# Antibody substitutions against a WGR domain-containing protein from Bacillales

Target sequence: MMLYKKVGAETKFWEVWKNGRSVTVHQGTVGTAGETEELELRLFQSAGRLMKQLADEKIRTGFEPMDEDEMYELVVQYRSEEGGMPDTSDERQVIDDLLDDCLEGTGNGFCDGMGTFSTFYYVLDLDKAFRTITEELAKHGFPDNIEIAYSEPGKDEYISLHPEGAMFVLMEDDDD

Starting antibody Fv, numbered sequentially along each chain: VH: QVQLVQSGAEVKKPGSSVKVSCKASGGTFSTFIISWVRQAPGQGLEWMGSIQLIIDIKNYAQKFQGRVTITADESTSTAYMELSSLRSEDTAVYYCARIENAAFDHWGQGTLVTVSS VL: DIQMTQSPSSVSASVGDRVTITCRASQGVSYYLNWYQQKPGKAPKLLIYAASTLQSGVPSRFSGSGSGTDFTLTISSLQPEDFATYYCQQAYFGWTFGQGTKVEIK

A model of the two together, with the target as the first chain:
Amino acid sequence: MMLYKKVGAETKFWEVWKNGRSVTVHQGTVGTAGETEELELRLFQSAGRLMKQLADEKIRTGFEPMDEDEMYELVVQYRSEEGGMPDTSDERQVIDDLLDDCLEGTGNGFCDGMGTFSTFYYVLDLDKAFRTITEELAKHGFPDNIEIAYSEPGKDEYISLHPEGAMFVLMEDDDD
Amino acid sequence: QVQLVQSGAEVKKPGSSVKVSCKASGGTFSTFIISWVRQAPGQGLEWMGSIQLIIDIKNYAQKFQGRVTITADESTSTAYMELSSLRSEDTAVYYCARIENAAFDHWGQGTLVTVSS
Amino acid sequence: DIQMTQSPSSVSASVGDRVTITCRASQGVSYYLNWYQQKPGKAPKLLIYAASTLQSGVPSRFSGSGSGTDFTLTISSLQPEDFATYYCQQAYFGWTFGQGTKVEIK
């Protein structure tokens, strides 16, 4: 479960999940690593009930679930020299996992889906999400086949973020 | 037709700041990406930073991070570049340019900034 | 940063000559490479973008080729107005110019 609250120019996040015999709470400012706390379950204590109690407390302070229709869509597209051959290598999967982890770890988004050439994310703060994923890509040598674009909430037009000012065209399977 | 017109030449002392303007005409300014490039006398071209106006995303070259601030005023169709803590090696012609198709397709006329004691 | 190295630093040529300028990137930039022409006292002018696409209004004697790390600008028959300095620029990650190639009258 993930909750958000706008506080001035910033957005706060709060999330909770079951982790074995404990409940983990992760919270902070969207785009930052935040703070993590583990709460060990007592004998006969329900993880689900504790999570609901903690979430209800946060909701009372003005936190609320985020509507996906209010989020940006961020697309990471993998091109090949041969005109967009699917990248089925372990390298793409590692990169996709690292980017999803970075966005989730900063309370700023999650993977929505995966196509043949592209991985799709919903993100709350686009500038911070772009910084987060480009910094992570840089640690891995920034592959030379990456295109990054976004769509505004409720729109289906993609605008390039990387390379800057490029024309972005979503690549699709050619089944014809 | 897109045109970019920059403010006039300036002479500055070391340690001061300069703010160069770039007024756009033609096209829809709110969709522009404006870049700033400088050229020291007899030297090559050096990118400083950019602003993508639709979403107010700014990118700065690492060399200028912390000294350069790029802003825009949509009501006057004008972009600005401010460079602080000026040194003599900042003497250069400063250009604005529009980014389109991942290229600088239109350039301002240049603004000479001279930093001397 | 992606470093761009142009070759040669200068070339002496006559009107009608074929001139070839090369540009090498320190890492792959796909086809995101541009070429500019600059005359003394003037702003640069875009000639070619996306490695090989001619900008509107640029004469067809200019052509570009290459992808990845190695790129070439060719002037098939040099004209008097082509004596200038030429810069490549990678556009993949950040914006980095080559050091320039001066084309001079022989």
């Amino acid at each position: 479960m993930m909750l958000y609250k706008k506080v001035g120019a910033e957005t706060k996040f709060w999330e909770v999940w079951k982790n074995g015999r404990s409940v983990t709470v992760h919270q902070g400012t969207v785009g930052t690593a935040g703070e993590t706390e583990e709460l060990e379950l007592r004998l006969f204590q329900s993880a689900g009930r504790l999570m609901k109690q903690l979430a209800d407390e946060k909701i009372r302070t003005g936190f609320e679930p985020m509507d996906e229709d209010e989020m940006y869509e961020l697309v990471v597209q993998y091109r090949s020299e041969e005109g967009g051959m699917p990248d089925t290598s372990d390298e793409r999967q590692v990169i996709d996992d690292l980017l999803d982890d970075c966005l989730e770890g900063t309370g700023n988004g999650f993977c929505d889906g995966m196509g043949t050439f592209s991985t799709f994310y919903y993100v709350l703060d686009l500038d911070k999400a772009f910084r987060t994923i480009t910094e992570e890509l840089a640690k891995h040598g920034f592959p030379d086949n990456i295109e990054i674009a976004y769509s505004e909430p409720g729109k289906d037009e993609y605008i390039s973020l990387h390379p800057e000012g490029a024309m972005f065209v979503l690549m699709e399977d050619d089944d014809d | 037709q897109v045109q970019l017109v920059q403010s006039g030449a300036e002479v500055k002392k070391p340690g001061s700041s300069v703010k160069v303007s770039c007024k756009a005409s033609g096209g829809t300014f709110s969709t522009f990406i404006i870049s700033w490039v400088r050229q020291a006398p007899g030297q090559g071209l050096e990118w400083m930073g950019s602003i993508q106006l639709i979403i107010d995303i700014k990118n700065y070259a690492q060399k200028f991070q912390g000294r350069v601030t790029i802003t825009a005023d949509e009501s006057t169709s004008t972009a600005y570049m401010e460079l602080s803590s000026l040194r003599s090696e900042d003497t250069a012609v400063y250009y604005c340019a529009r980014i389109e198709n991942a290229a600088f397709d239109h350039w301002g006329q240049g603004t000479l900034v001279t930093v001397s004691s | 940063d992606i470093q761009m190295t142009q070759s040669p630093s200068s070339v002496s040529a006559s009107v009608g000559d074929r001139v070839t300028i090369t540009c090498r990137a320190s890492q792959g930039v796909s086809y995101y490479l541009n070429w500019y022409q600059q005359k003394p006292g003037k702003a640069p002018k875009l000639l070619i973008y996306a490695a090989s696409t001619l900008q509107s209004g640029v004469p067809s004697r200019f052509s570009g080729s290459g992808s990845g790390t190695d790129f070439t600008l060719t002037i098939s028959s040099l004209q008097p107005e082509d004596f200038a300095t030429y810069y490549c620029q990678q556009a993949y990650f950040g914006w980095t110019f080559g050091q320039g190639t001066k084309v001079e009258i022989k």

All structures and binding effects here are predictions from computer models, not measurements.

## Candidate 1: VH I33E + I99N

VH Ile33 (CDR-H1) and Ile99 (CDR-H3) both rest against target Glu164. What happens when they become polar?

Prediction: The calculation strongly disfavors the pair, and the starting sequence remains the parent. No reliable binding pose emerges. Glu33 may repel Glu164, although Asn99 could also be responsible.

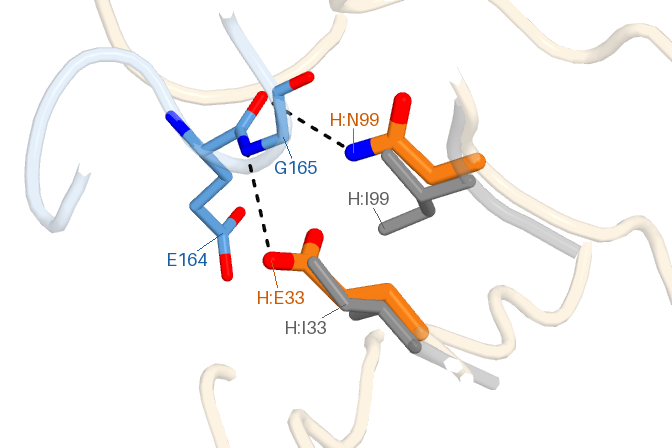
VH I33E + I99N near target Glu164 and Gly165, with old side chains gray, new ones orange and target residues blue. Here and below, any dashes link polar atoms that lie close in one sampled model; only those that persist from model to model count as bonds in the text.

## Candidate 2: VH N59V + VL Y92H

VH Asn59 (CDR-H2) hydrogen-bonds to target Glu164. VL Tyr92 (CDR-L3) lies against target Phe142, Pro143, Asp144, His162 and Pro163, and hydrogen-bonds to the Pro143 and Ile146 backbones. Can valine and histidine stand in?

Prediction: Predicted binding is much weaker, so the parent sequence stays. The pose shifts, and Val59 only grazes target Phe130 and Glu164. His92 keeps a backbone bond to target His162 but otherwise engages just Asp144. Both losses probably matter.

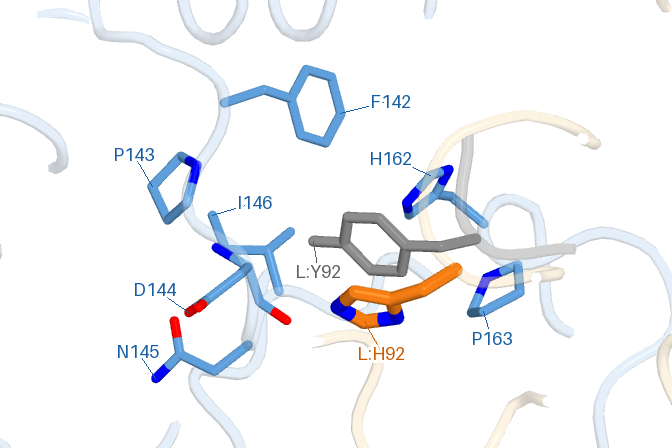
VL Y92H beside target residues Phe142 through Ile146, His162 and Pro163.

## Candidate 3: VH I33V + I55Y

VH Ile33 touches target Glu164, while VH Ile55 (CDR-H2) sits against target Leu126 and Tyr150. How does shrinking one and enlarging the other fare?

Prediction: This candidate ranks far worse and is dropped. Val33 merely brushes target Gly165. Tyr55 keeps both neighbors and adds a hydrogen bond to target Tyr72, so the contacts do not readily explain so large a fall.

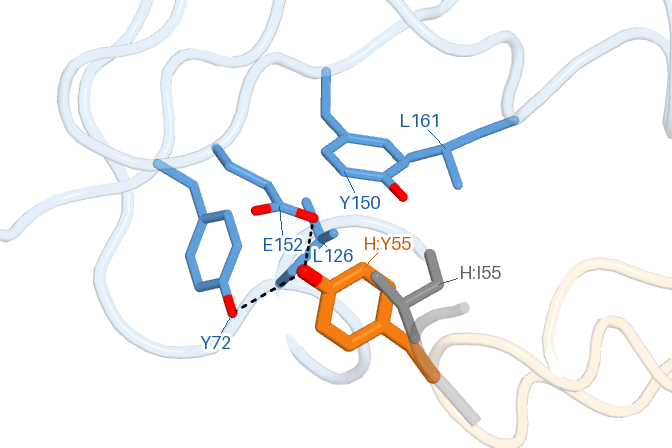
VH I55Y with target Tyr72, Leu126 and Tyr150.

## Candidate 4: VH I54K + VL F93Y

VH Ile54 (CDR-H2) skims target Tyr150, Glu152 and Ile159. VL Phe93 (CDR-L3) contacts target Phe142 and His162. What do a positive charge and a hydroxyl bring?

Prediction: The pair is favored by the calculation and becomes the parent sequence. Lys54 forms a salt bridge with Glu152 and leans on Ile159, Tyr93 retains only Phe142, and VH Asn59 gains packing against target Glu164. The charge pairing is a plausible cause, though neither substitution is tested alone.

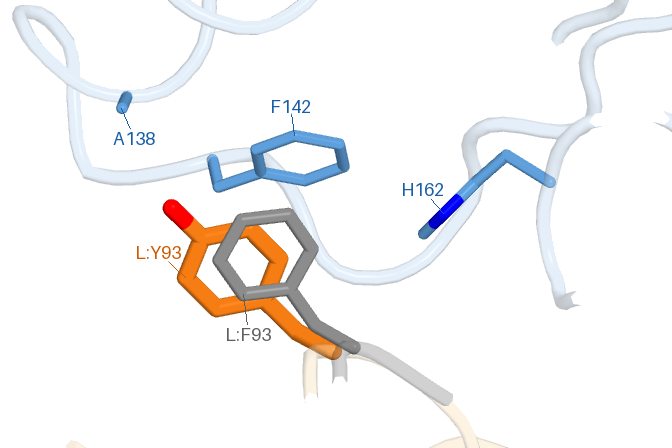
VL F93Y with target Ala138, Phe142 and His162.

## Candidate 5: VH S50D + VL Y93E

VH Ser50 (CDR-H2) hydrogen-bonds to target Glu164, and VL Tyr93 meets target Phe142. How do acidic side chains fit here?

Prediction: The change is predicted to diminish binding and is not kept. Glu93 touches target Phe142 and His162, while Asp50 trades the hydrogen bond for a negative charge close to Glu164. Repulsion there is a likely cost.

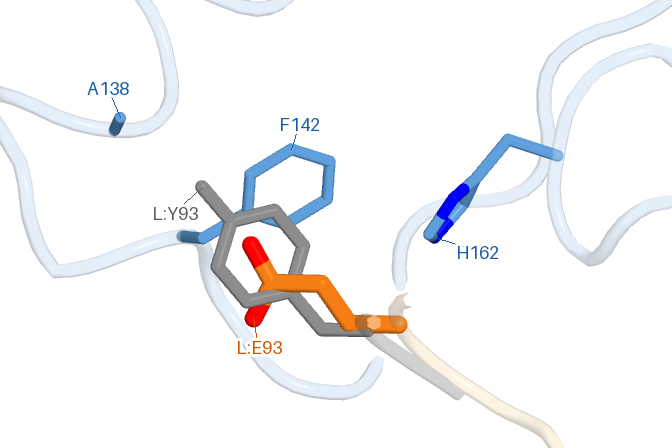
VL Y93E with target Ala138, Phe142 and His162.

## Candidate 6: VH I55V + VL S30P

VH Ile55 contacts target Leu126 and Tyr150, and VL Ser30 (CDR-L1) lightly touches target Asp144. What follows from trimming the first and stiffening the second?

Prediction: Predicted binding is stronger, and both substitutions enter the parent sequence. Val55 and Pro30 keep their predecessors' partners, while VH Ile99 loses its packing against target Glu164. No new contact explains the gain; proline may steady its loop.

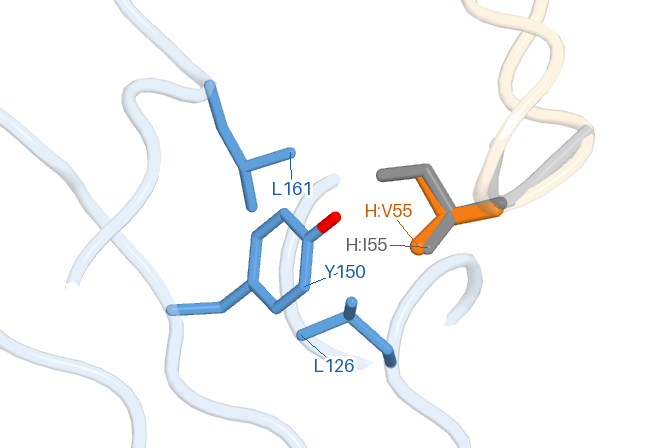
VH I55V with target Leu126, Tyr150 and Leu161.

## Candidate 7: VL Y32F + Y92H

VL Tyr32 (CDR-L1) hydrogen-bonds to target Glu147 and rests on Pro163. VL Tyr92 spans the target's Phe142–Asp144 loop, His162 and Pro163. Can other rings do these jobs?

Prediction: The candidate ranks far below the parent sequence and is discarded. Modelling finds no dependable pose. Phenylalanine lacks the hydroxyl to bond with Glu147, and histidine, as in candidate 2, may be too short to replace Tyr92.

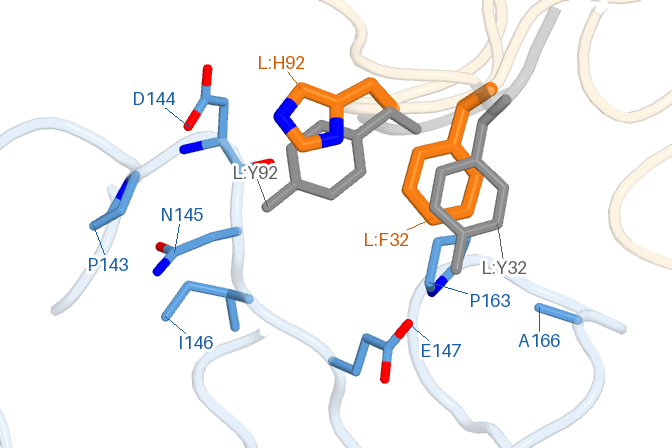
VL Y32F + Y92H laid onto the parent's pose, near target Pro143 through Glu147 and Pro163.

## Candidate 8: VL G94P + W95R

In CDR-L3, VL Gly94 has no lasting target contact, while VL Trp95 both touches and hydrogen-bonds to target Glu164. What do proline and arginine change?

Prediction: Predicted binding is about the same, and the parent sequence is retained. Pro94 also lacks a steady contact. Arg95 forms a salt bridge with Glu164 and bonds to its backbone, perhaps just making up for the lost tryptophan.

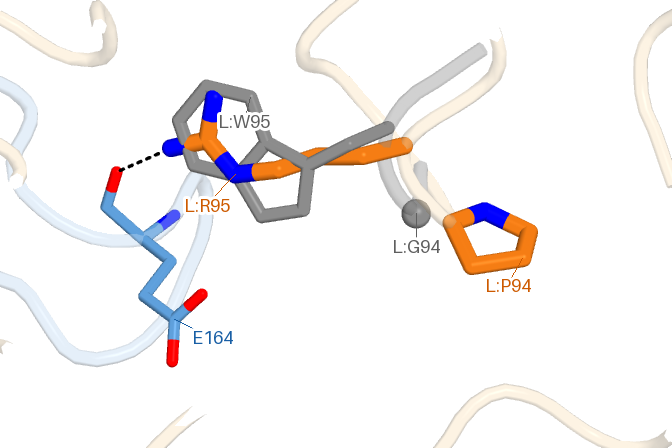
VL G94P + W95R beside target Glu164.

## Candidate 9: VH N59D + VL Y31S

VH Asn59 lies against target Glu164 and hydrogen-bonds to it. VL Tyr31 (CDR-L1) only grazes target Glu147. How are aspartate and serine received?

Prediction: They are heavily disfavored by the calculation and left behind. No trustworthy pose results. Aspartate replaces a hydrogen-bond donor with a charge that would repel Glu164, making it the likelier cause.

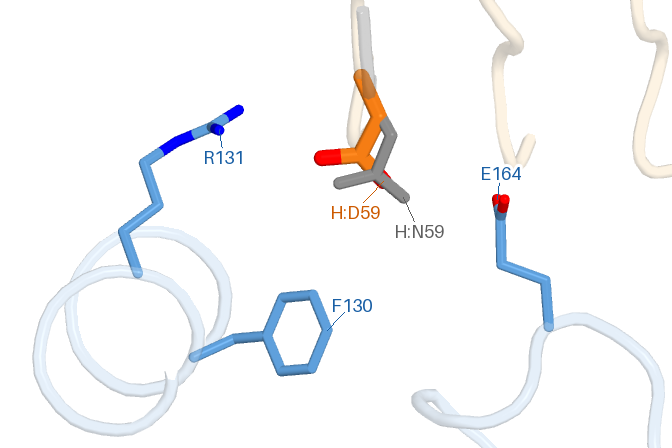
VH N59D laid onto the parent's pose, with target Phe130, Arg131 and Glu164.

## Candidate 10: VH I57W + VL P30V

VH Ile57 (CDR-H2) nestles against Leu126, Asp127 and Phe130 on a target helix. VL Pro30 brushes target Asp144. What do a large ring and a valine do?

Prediction: This pair ranks worse, leaving the parent sequence unchanged. Val30 skims target Asp144 and Asn145. Trp57 keeps Asp127 and Phe130, but both it and VH Val55 lose Leu126, suggesting that the bulky ring disturbs the fit.

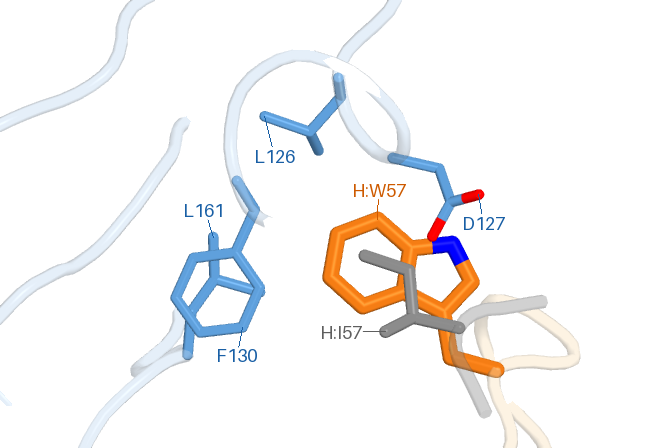
VH I57W with target Leu126, Asp127, Phe130 and Leu161.

## Candidate 11: VH K58E + A102H

The backbone of VH Lys58 (CDR-H2) hydrogen-bonds to target Arg131. VH Ala102 (CDR-H3) bonds backbone to backbone with target Gly165 and touches Ala166. What if one reverses charge and the other grows?

Prediction: Predicted binding is far weaker, and neither substitution is kept. His102 preserves alanine's contacts, but Glu58 hardly reaches Arg131 despite their opposite charges. The VH Lys54 salt bridge and a backbone bond from VH Asn101 to Gly165 also disappear, so the disruption seems to spread.

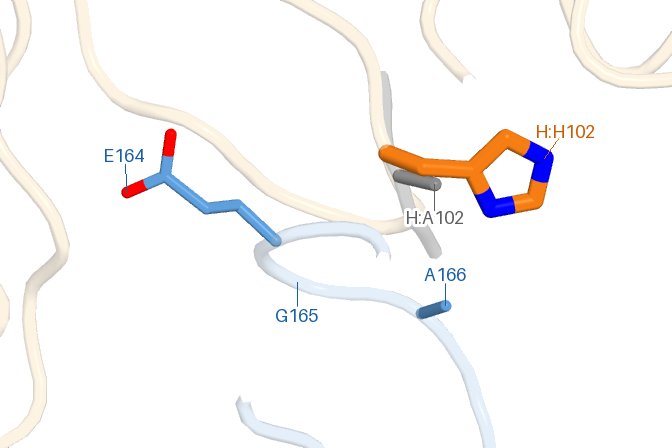
VH A102H with target Glu164, Gly165 and Ala166.

## Candidate 12: VH N59I + VL Y92M

VH Asn59 hydrogen-bonds to target Glu164, and VL Tyr92 bonds to the target backbone at Pro143 and Ile146 amid broad packing. Can nonpolar side chains serve instead?

Prediction: The calculation disfavors them, so the parent sequence stands. Ile59 contacts target Phe130 and Glu164 without a hydrogen bond. Met92 retains its backbone bond to target His162 but rests only against Asn145. The new packing apparently cannot replace what is lost.

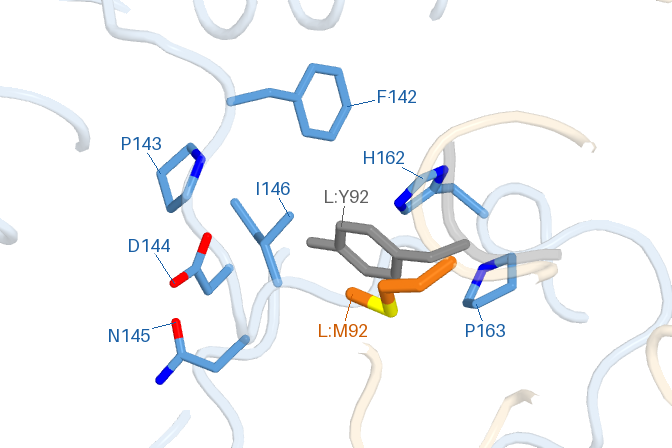
VL Y92M beside target residues Phe142 through Ile146, His162 and Pro163.

## Candidate 13: VH A102D + VL W95H

VH Ala102 meets target Gly165 and Ala166, while VL Trp95 packs against and bonds to target Glu164. How do an acid and a smaller ring compare?

Prediction: They are predicted to diminish binding and are set aside. Asp102 keeps alanine's contacts, and His95 keeps the hydrogen bond but not the packing. Reduced coverage of Glu164, or added negative charge nearby, may be responsible.

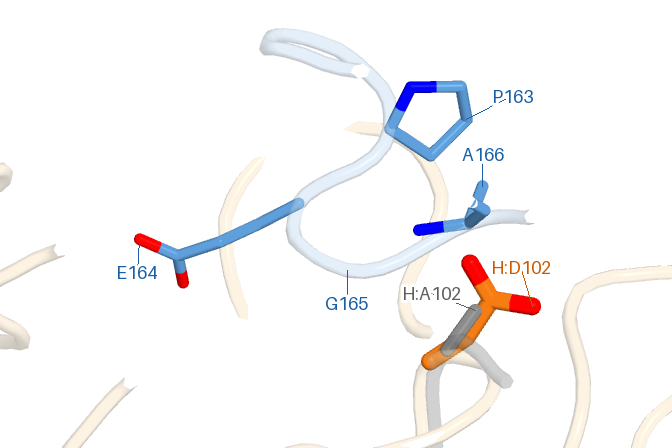
VH A102D with target Pro163 through Ala166.

## Candidate 14: VH Q52I + N59Y

VH Gln52 (CDR-H2) lightly touches target Tyr150, Ile159, Ser160 and Leu161, and VH Asn59 bonds to target Glu164. What comes of isoleucine and tyrosine?

Prediction: The candidate ranks worse and is not carried forward. Ile52 grazes only Ser160 and Leu161. Tyr59 bonds to the Leu161 backbone and contacts Glu164 and target Phe130, which VH Ile57 loses. Giving up the Glu164 hydrogen bond may outweigh these additions.

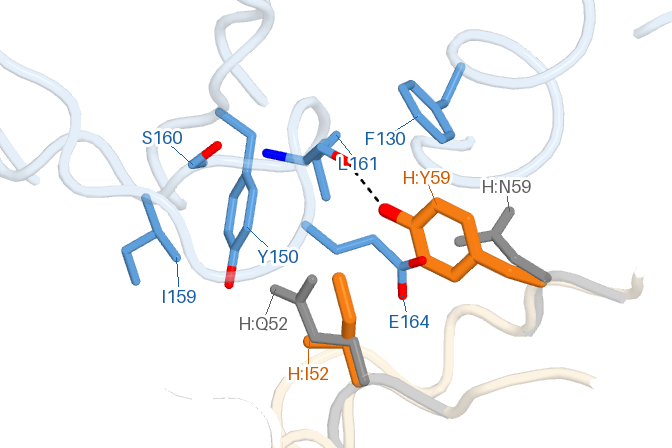
VH Q52I + N59Y with target Phe130, Tyr150, Ile159 through Leu161 and Glu164.

## The resulting design

The best design is candidate 6, carrying VH I54K + I55V and VL S30P + F93Y. It ranks better than the start, and its interface is modelled with confidence.

Final sequence: VH: QVQLVQSGAEVKKPGSSVKVSCKASGGTFSTFIISWVRQAPGQGLEWMGSIQLKVDIKNYAQKFQGRVTITADESTSTAYMELSSLRSEDTAVYYCARIENAAFDHWGQGTLVTVSS VL: DIQMTQSPSSVSASVGDRVTITCRASQGVPYYLNWYQQKPGKAPKLLIYAASTLQSGVPSRFSGSGSGTDFTLTISSLQPEDFATYYCQQAYYGWTFGQGTKVEIK

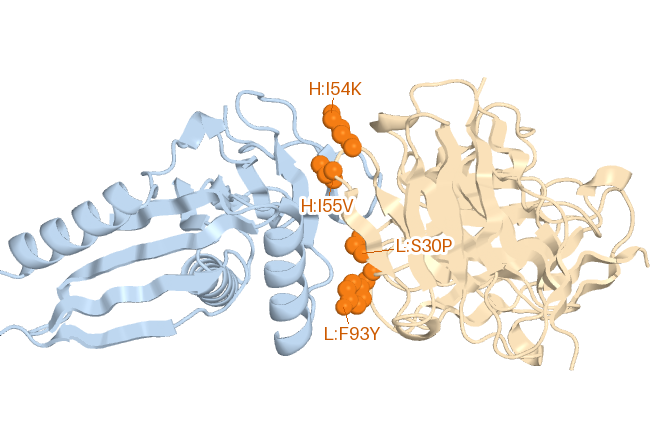
The whole final complex, with the target pale blue, the binder pale orange and side chains that differ from the start as orange spheres.

## What the predictions favor

Because substitutions come in pairs, these preferences are inferences. Around target Glu164, the predictions favor hydrogen-bond donors: VH Ser50, VH Asn59 and VL Trp95, where arginine also appears tolerated. VH Asn101 and Ala102 hold the neighboring target Gly165 through their backbones.

Tyrosine is favored at VL 92, covering the target's Phe142–Asp144 loop, and at VL 32, reaching target Glu147. An aromatic ring at VL 93 suits target Phe142. In CDR-H2, the predictions favor lysine at VH 54 opposite target Glu152, compact nonpolar residues at VH 55 and 57 near target Leu126, and an intact backbone bond from VH 58 to target Arg131.

They argue against acids near target Glu164, large rings at VH 55 or 57, and replacing VH Asn59 or VL Tyr92.